User: An arginine stands out among the largely nonpolar strand residues at this site on bacterial small ribosomal subunit protein bS6, and I have a nanobody designed against it.

The target is: MALFEHVLLLKQDLSSTDLSSELKNHEDTLKELHGNVVYKESWGLRNLAYPIKENKKAFYEFMNIEMPQENISQLNSKLNLNENVIRYLSIKVKSFGETPTLMNREKE

The starting nanobody is: QVQLQESGGGLVQPGGSLRLSCAASGSGFSKYYMGWYRQPPGKQREWVATISDDGTLYYADSVKGRFAISRDNAKNTVYLQMNDLKPEDTAVYYCNADNILYDSWGQGTQVTVSS

How do they meet?

Reply: Structures and binding effects here all come from computation, not measurement. Numbering runs sequentially along each chain, without an antibody scheme. That arginine is the target's R87. The binder's CDR3 lies against the strands around it, while CDR1, CDR2 and framework W47 meet a target loop carrying Y50, P51 and I52. Each replacement is made in the binder's best sequence so far, the parent sequence.

User: Could you help me understand the effect of Y33R on recognition of the target?

Reply: Predicted recognition suffers badly. Y33, in CDR1, rests against the target's Y50 and R87, whereas the arginine variant has no reliable docked structure. Losing the ring and putting a positive charge near R87 may both hurt.

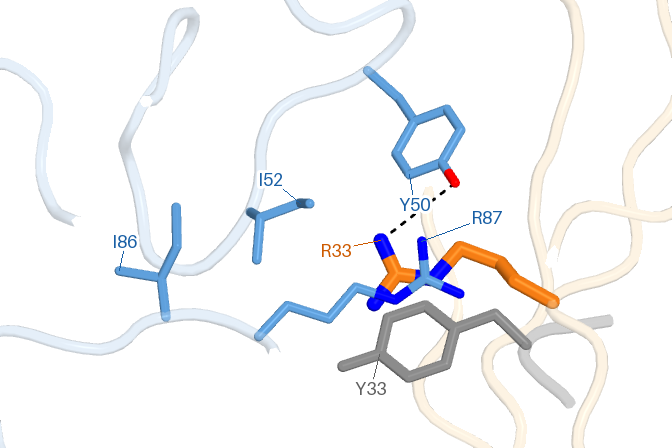
Y33R beside target Y50, I52, I86 and R87, with the old side chain gray, the new one orange and target residues blue. Dashes in these pictures mark polar contacts in a single prediction; the description keeps to bonds found in a majority of the models.

User: Which direction does binding move with L101F?

Reply: Downward, in the prediction. This CDR3 leucine nestles among the target's E5, V7, W43, F62 and L89. Phenylalanine trades E5 for I91, and the binder's neighbouring Y102 loses both its hydrogen bond to E5 and its own contact with I91. The larger ring seems to displace its neighbour.

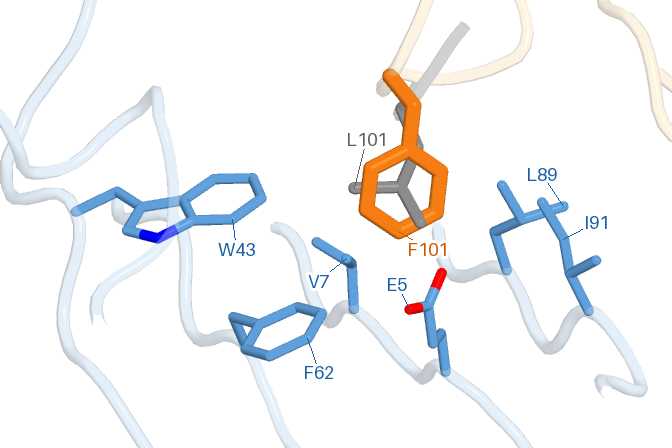
L101F among target E5, V7, W43, F62, L89 and I91.

User: Comment on whether L101A favours or disfavours binding.

Reply: It is predicted to disfavour binding. Alanine makes no lasting contact with the patch that leucine covers, and Y102 again lets go of the target's E5 and I91. Leucine probably both fills this hydrophobic surface and positions the next residue.

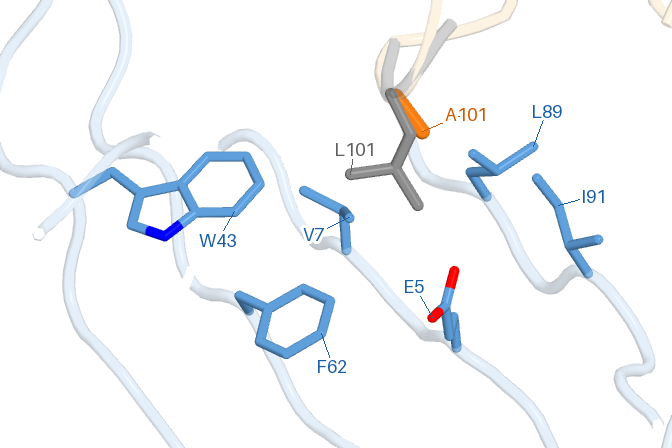
L101A with target E5, V7, W43, F62, L89 and I91.

User: Does D98Y weaken the interaction?

Reply: Yes, it is expected to weaken it severely. D98, in CDR3, forms a salt bridge and a backbone hydrogen bond with the target's R87. With tyrosine, the model cannot place the binder with confidence. A bulky, neutral ring is presumably a poor substitute for a compact counter-charge.

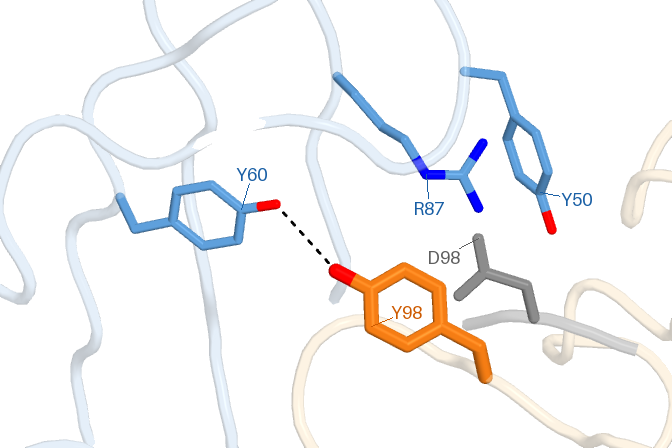
D98Y near target Y50, Y60 and R87.

User: I'm worried Y33K might wreck binding. Should I be?

Reply: Yes, binding is predicted to worsen sharply. The tyrosine's packing against the target's Y50 and R87 gives way to an uncertain complex. Lysine, like arginine, puts a flexible, positive side chain where a flat ring lay, which suggests a shared problem.

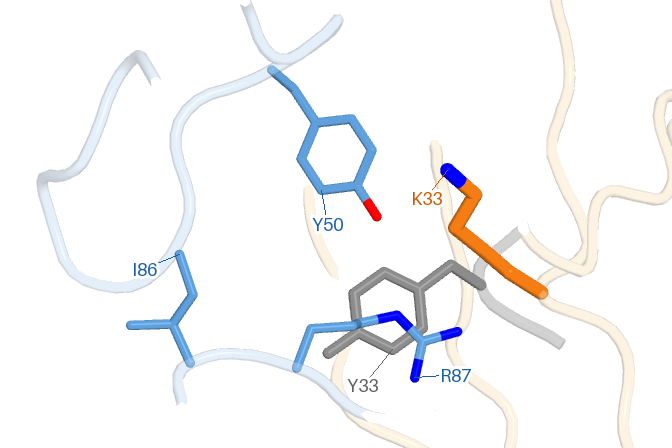
Y33K beside target Y50, I86 and R87.

User: Could you describe briefly how N99L fares against the parent sequence?

Reply: It fares better in the prediction. This CDR3 position leans on the target's L89 both before and after, so no new partner explains the gain. Leucine likely suits that nonpolar neighbour better than an amide, which is costly to shield from water. N99L joins the parent sequence.

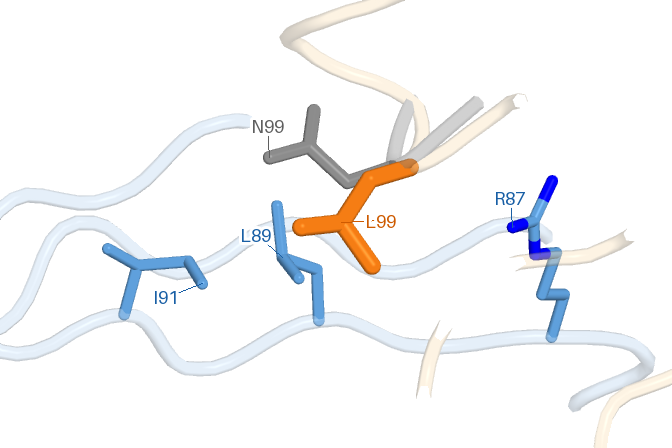
N99L with target R87, L89 and I91.

User: What effect does Y58V have on recognition?

Reply: Predicted recognition improves. In CDR2, Y58 touches the target's P51 and I52. Valine keeps only P51, but the binder's Y33 now reaches I52. The smaller side chain may let the target loop settle closer to Y33. Y58V is carried forward alongside N99L.

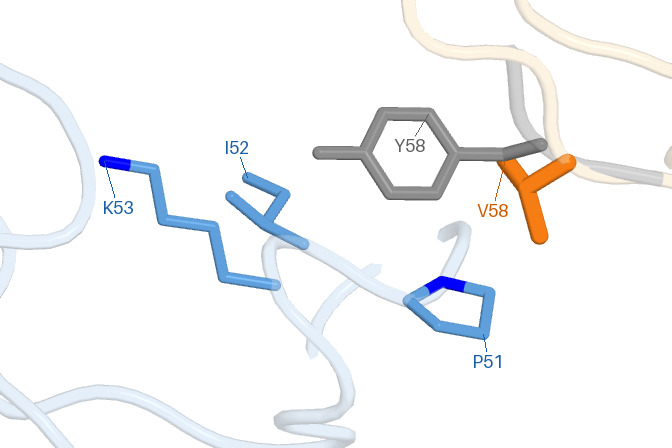
Y58V next to target P51, I52 and K53.

User: Which way does binding move with Y33R in this updated parent sequence?

Reply: Steeply downward, by prediction. Y33 now bridges the target's Y50, I52 and R87, and arginine once more leaves the binding arrangement unresolved. The retained replacements evidently do not make a positive charge tolerable here.

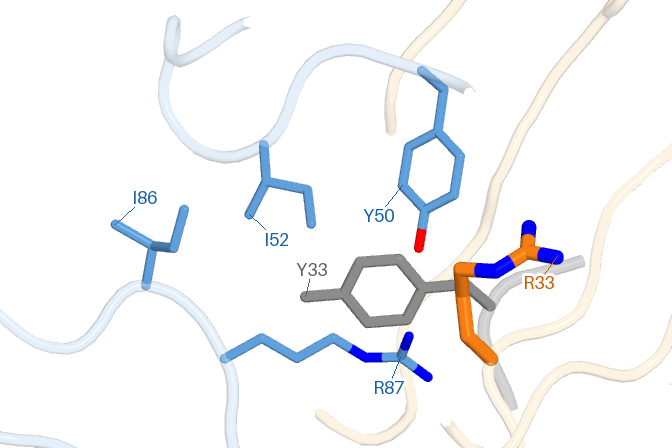
Y33R in the updated parent sequence, with target Y50, I52, I86 and R87.

User: Does D98N favour or disfavour binding?

Reply: It strongly disfavours predicted binding. In this parent sequence, D98 hydrogen-bonds to the target's Y50 as well as pairing with R87. Asparagine still hydrogen-bonds to R87, including through the backbone, but the salt bridge and the Y50 bond disappear, and the binder's L101 loses touch with the target's E5. Since the two side chains are nearly the same size, the negative charge is probably what matters.

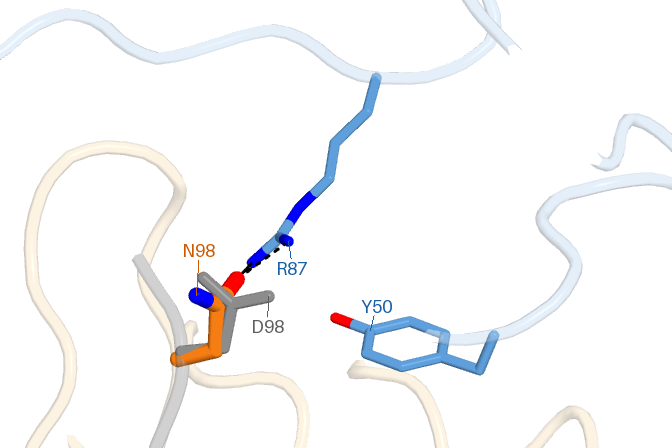
D98N with target Y50 and R87.

User: Does Y32R weaken the interaction?

Reply: Yes, greatly, according to the model. Y32, in CDR1, only grazes the target's R87, yet the arginine variant yields no trustworthy complex. So faint a contact does not explain the loss. Extra positive charge in the vicinity of R87, or a disturbed CDR1, could be responsible.

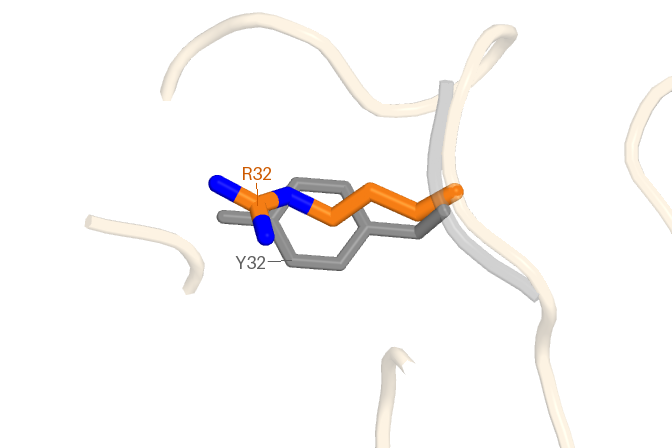
Y32R laid onto the parent sequence's pose, with no target residue close enough to be drawn.

User: Should I worry that Y33W might wreck binding?

Reply: No, it seems to leave predicted binding about where it is. Tryptophan meets the same target residues as tyrosine: Y50, I52 and R87. Set beside the arginine and lysine results, this suggests the position wants a neutral aromatic face, with no benefit from a larger one. The parent sequence keeps Y33.

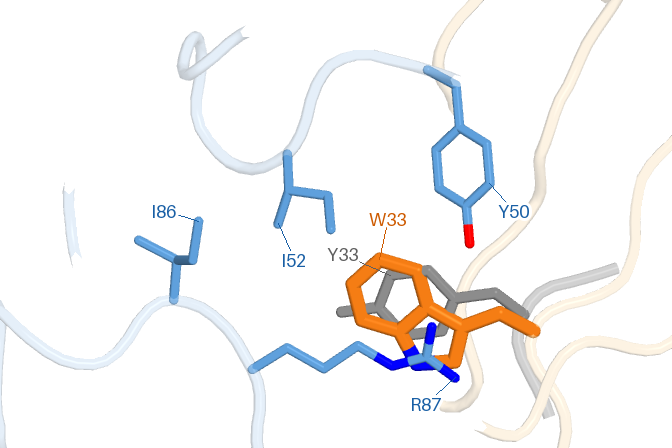
Y33W against target Y50, I52, I86 and R87.

User: How does L99G fare against the parent sequence?

Reply: Far worse, as modelled. Leucine presses on the target's L89, while glycine merely brushes L89 and R87, and the binder's L101 also comes away from L89. Removing the side chain gives up hydrophobic contact and may make CDR3 too flexible.

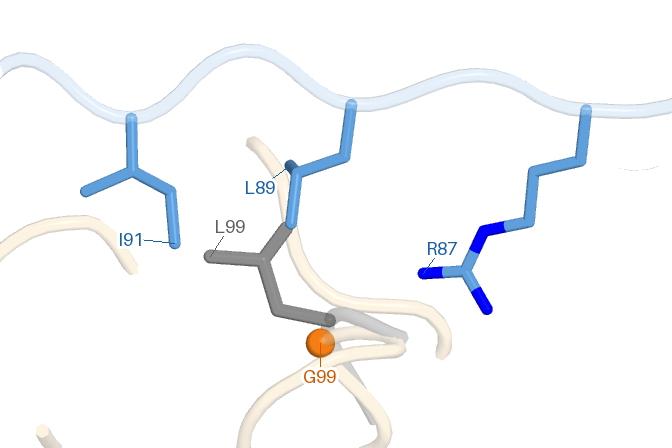
L99G near target R87, L89 and I91.

User: Help me understand what L101P does to recognition.

Reply: Recognition is predicted to suffer heavily. Leucine's fit against the target's E5, V7, W43, F62 and L89 is replaced by no dependable binding mode. Proline has less reach and restricts the backbone, so it may distort CDR3 as well as uncover the patch.

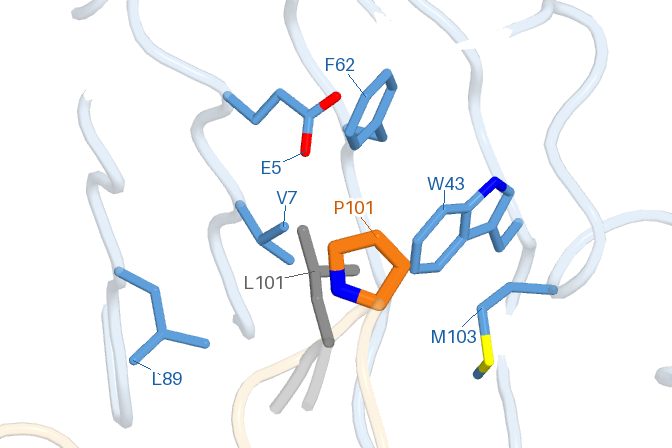
L101P with target E5, V7, W43, F62, L89 and M103.

User: Where does binding go with Y32A?

Reply: Nowhere much; the prediction stays about flat. Alanine, like tyrosine, only skims the target's R87. The binder's K31 gains contact with the target's L89, while I100 parts from the target's Y88 and L101 from L89. The ring appears dispensable, so the Y32R result more likely reflects arginine's arrival than tyrosine's loss. Y32 stays in the parent sequence.

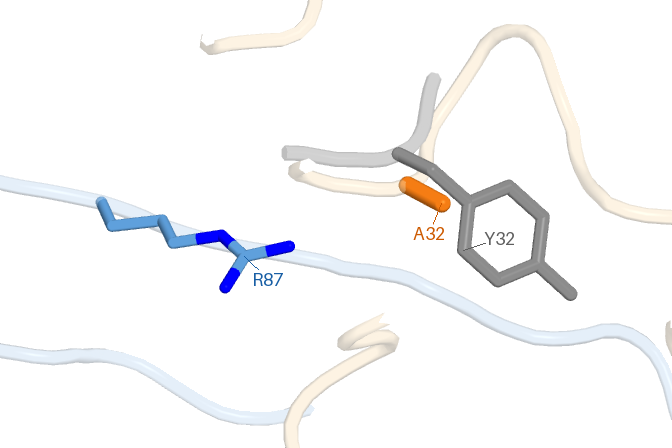
Y32A near target R87.

User: Comment on whether Y102R favours or disfavours binding.

Reply: The model says it disfavours binding. Y102, in CDR3, hydrogen-bonds to the target's E5 and lies against I91. Arginine forms a salt bridge with E5 but gives up I91, and the binder's L101 loses its E5 contact. The new charge pair apparently does not repay the lost packing, since tyrosine serves a polar and a nonpolar neighbour at once.

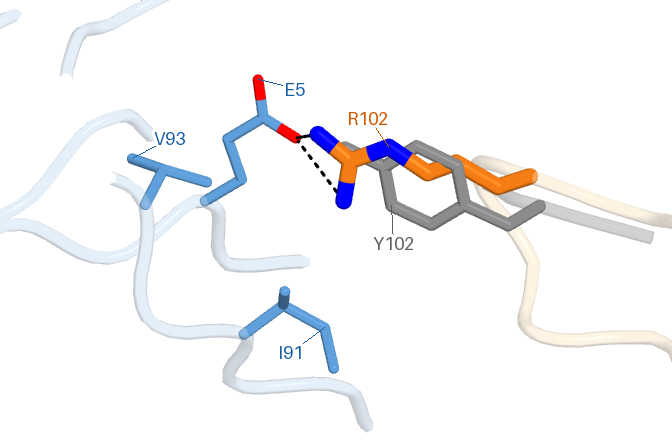
Y102R with target E5, I91 and V93.

User: Does D98L weaken the interaction?

Reply: Yes, the predicted weakening is large. Aspartate's links to the target's R87 and Y50 give way to a complex too uncertain to interpret. Leucine is branched like aspartate, but its side chain offers neither charge nor hydrogen bonds, which probably leaves those polar groups poorly partnered.

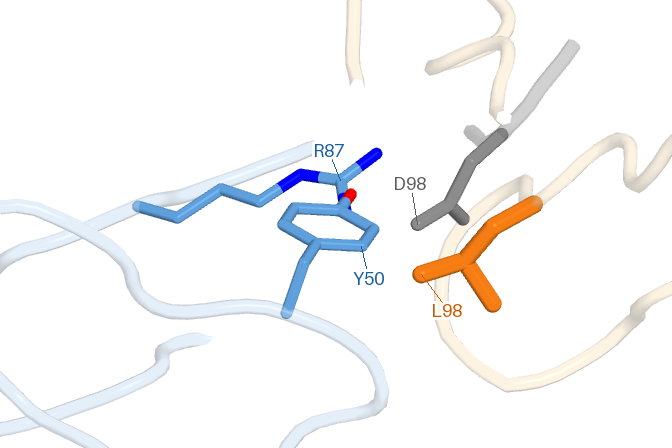
D98L beside target Y50 and R87.

User: I'm worried about L99W. Should I be?

Reply: Yes, binding is predicted to worsen. Tryptophan keeps leucine's contact with the target's L89 and adds I91, but the binder's L101 slips off the target's E5. The bulky ring may nudge CDR3 out of its best fit, so touching more of the target need not help.

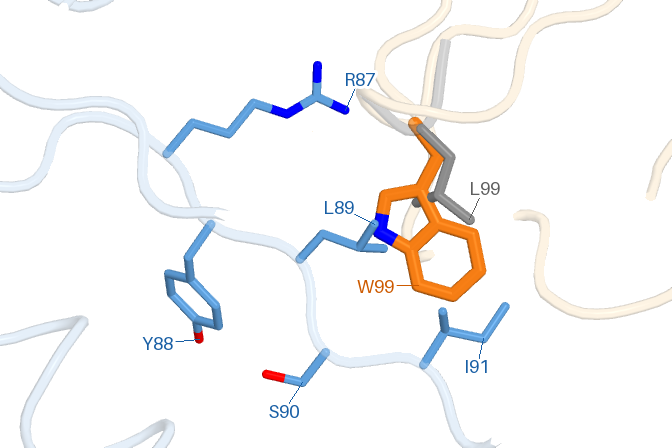
L99W along target R87, Y88, L89, S90 and I91.

User: How does D98G compare with the parent sequence?

Reply: It is predicted to fare much worse. Glycine has no side chain to pair with the target's R87 or Y50, and no convincing docked arrangement emerges. Crowding cannot be the cause here, so the missing carboxylate remains the simplest explanation common to all the D98 replacements.

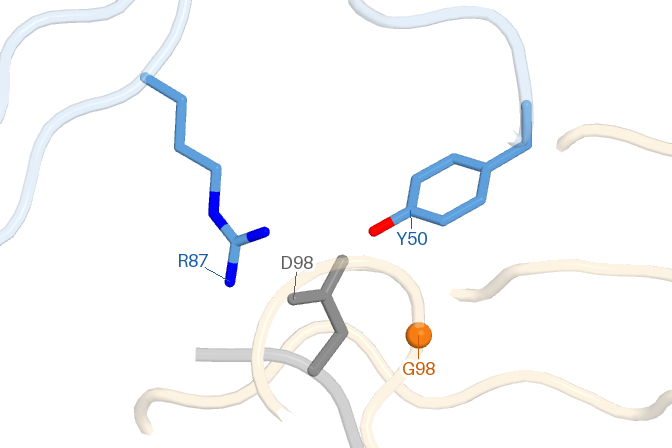
D98G laid onto the parent sequence's pose, with target Y50 and R87.

User: What is the effect of T50F on recognition?

Reply: Predicted recognition suffers greatly. The binder's T50, in CDR2, sits against the target's Y50, and phenylalanine touches that same residue, so the contacts alone do not account for the drop. A large ring may crowd the space where the binder's Y33 and W47 also meet the target's Y50.

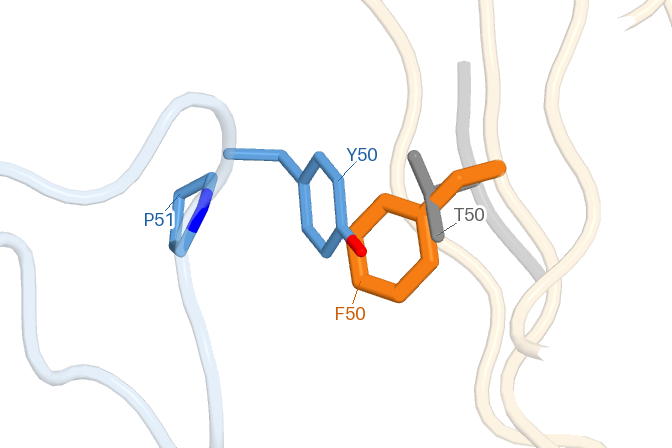
T50F against target Y50 and P51.

User: Which design comes out best overall?

Reply: The one carrying N99L and Y58V. Its predicted binding is far better than that of the starting nanobody, and its interface is modelled with confidence.

Its sequence is: QVQLQESGGGLVQPGGSLRLSCAASGSGFSKYYMGWYRQPPGKQREWVATISDDGTLVYADSVKGRFAISRDNAKNTVYLQMNDLKPEDTAVYYCNADLILYDSWGQGTQVTVSS

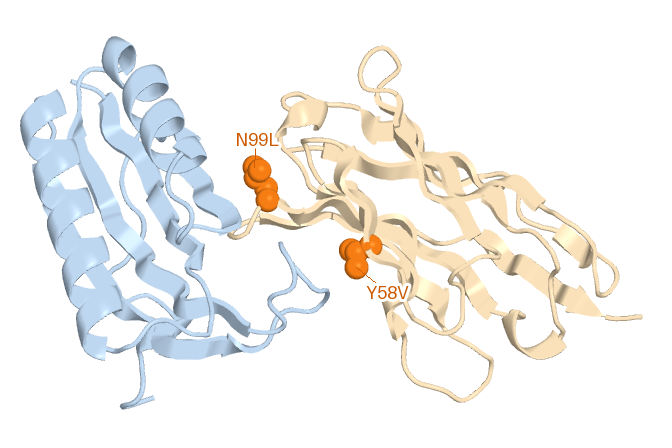
The whole final complex, with the target pale blue, the binder pale orange and the side chains that differ from the start as orange spheres.

User: So what does this target want from a binder?

Reply: The predictions favour a negative charge facing the target's R87, supplied by the binder's D98, which also hydrogen-bonds to the target's Y50. Even asparagine is a poor stand-in.

Along the target's strands, they favour medium-sized aliphatic side chains: binder L99 against L89, and binder L101 against V7, W43, F62 and L89. The binder's I100 lies between them, touching the target's V7, L9 and R87 through L89, though no variant tests it. At binder position 102, tyrosine is preferred to arginine, apparently because it engages both E5 and I91 of the target.

At the target's loop, they favour an aromatic at binder position 33, either tyrosine or tryptophan, with compact neighbours: threonine rather than phenylalanine at 50, and valine rather than tyrosine at 58.

They argue against positive charge at binder positions 32 and 33, large rings at 50, 99 and 101, glycine at 99, alanine or proline at 101, and any loss of the charge at 98.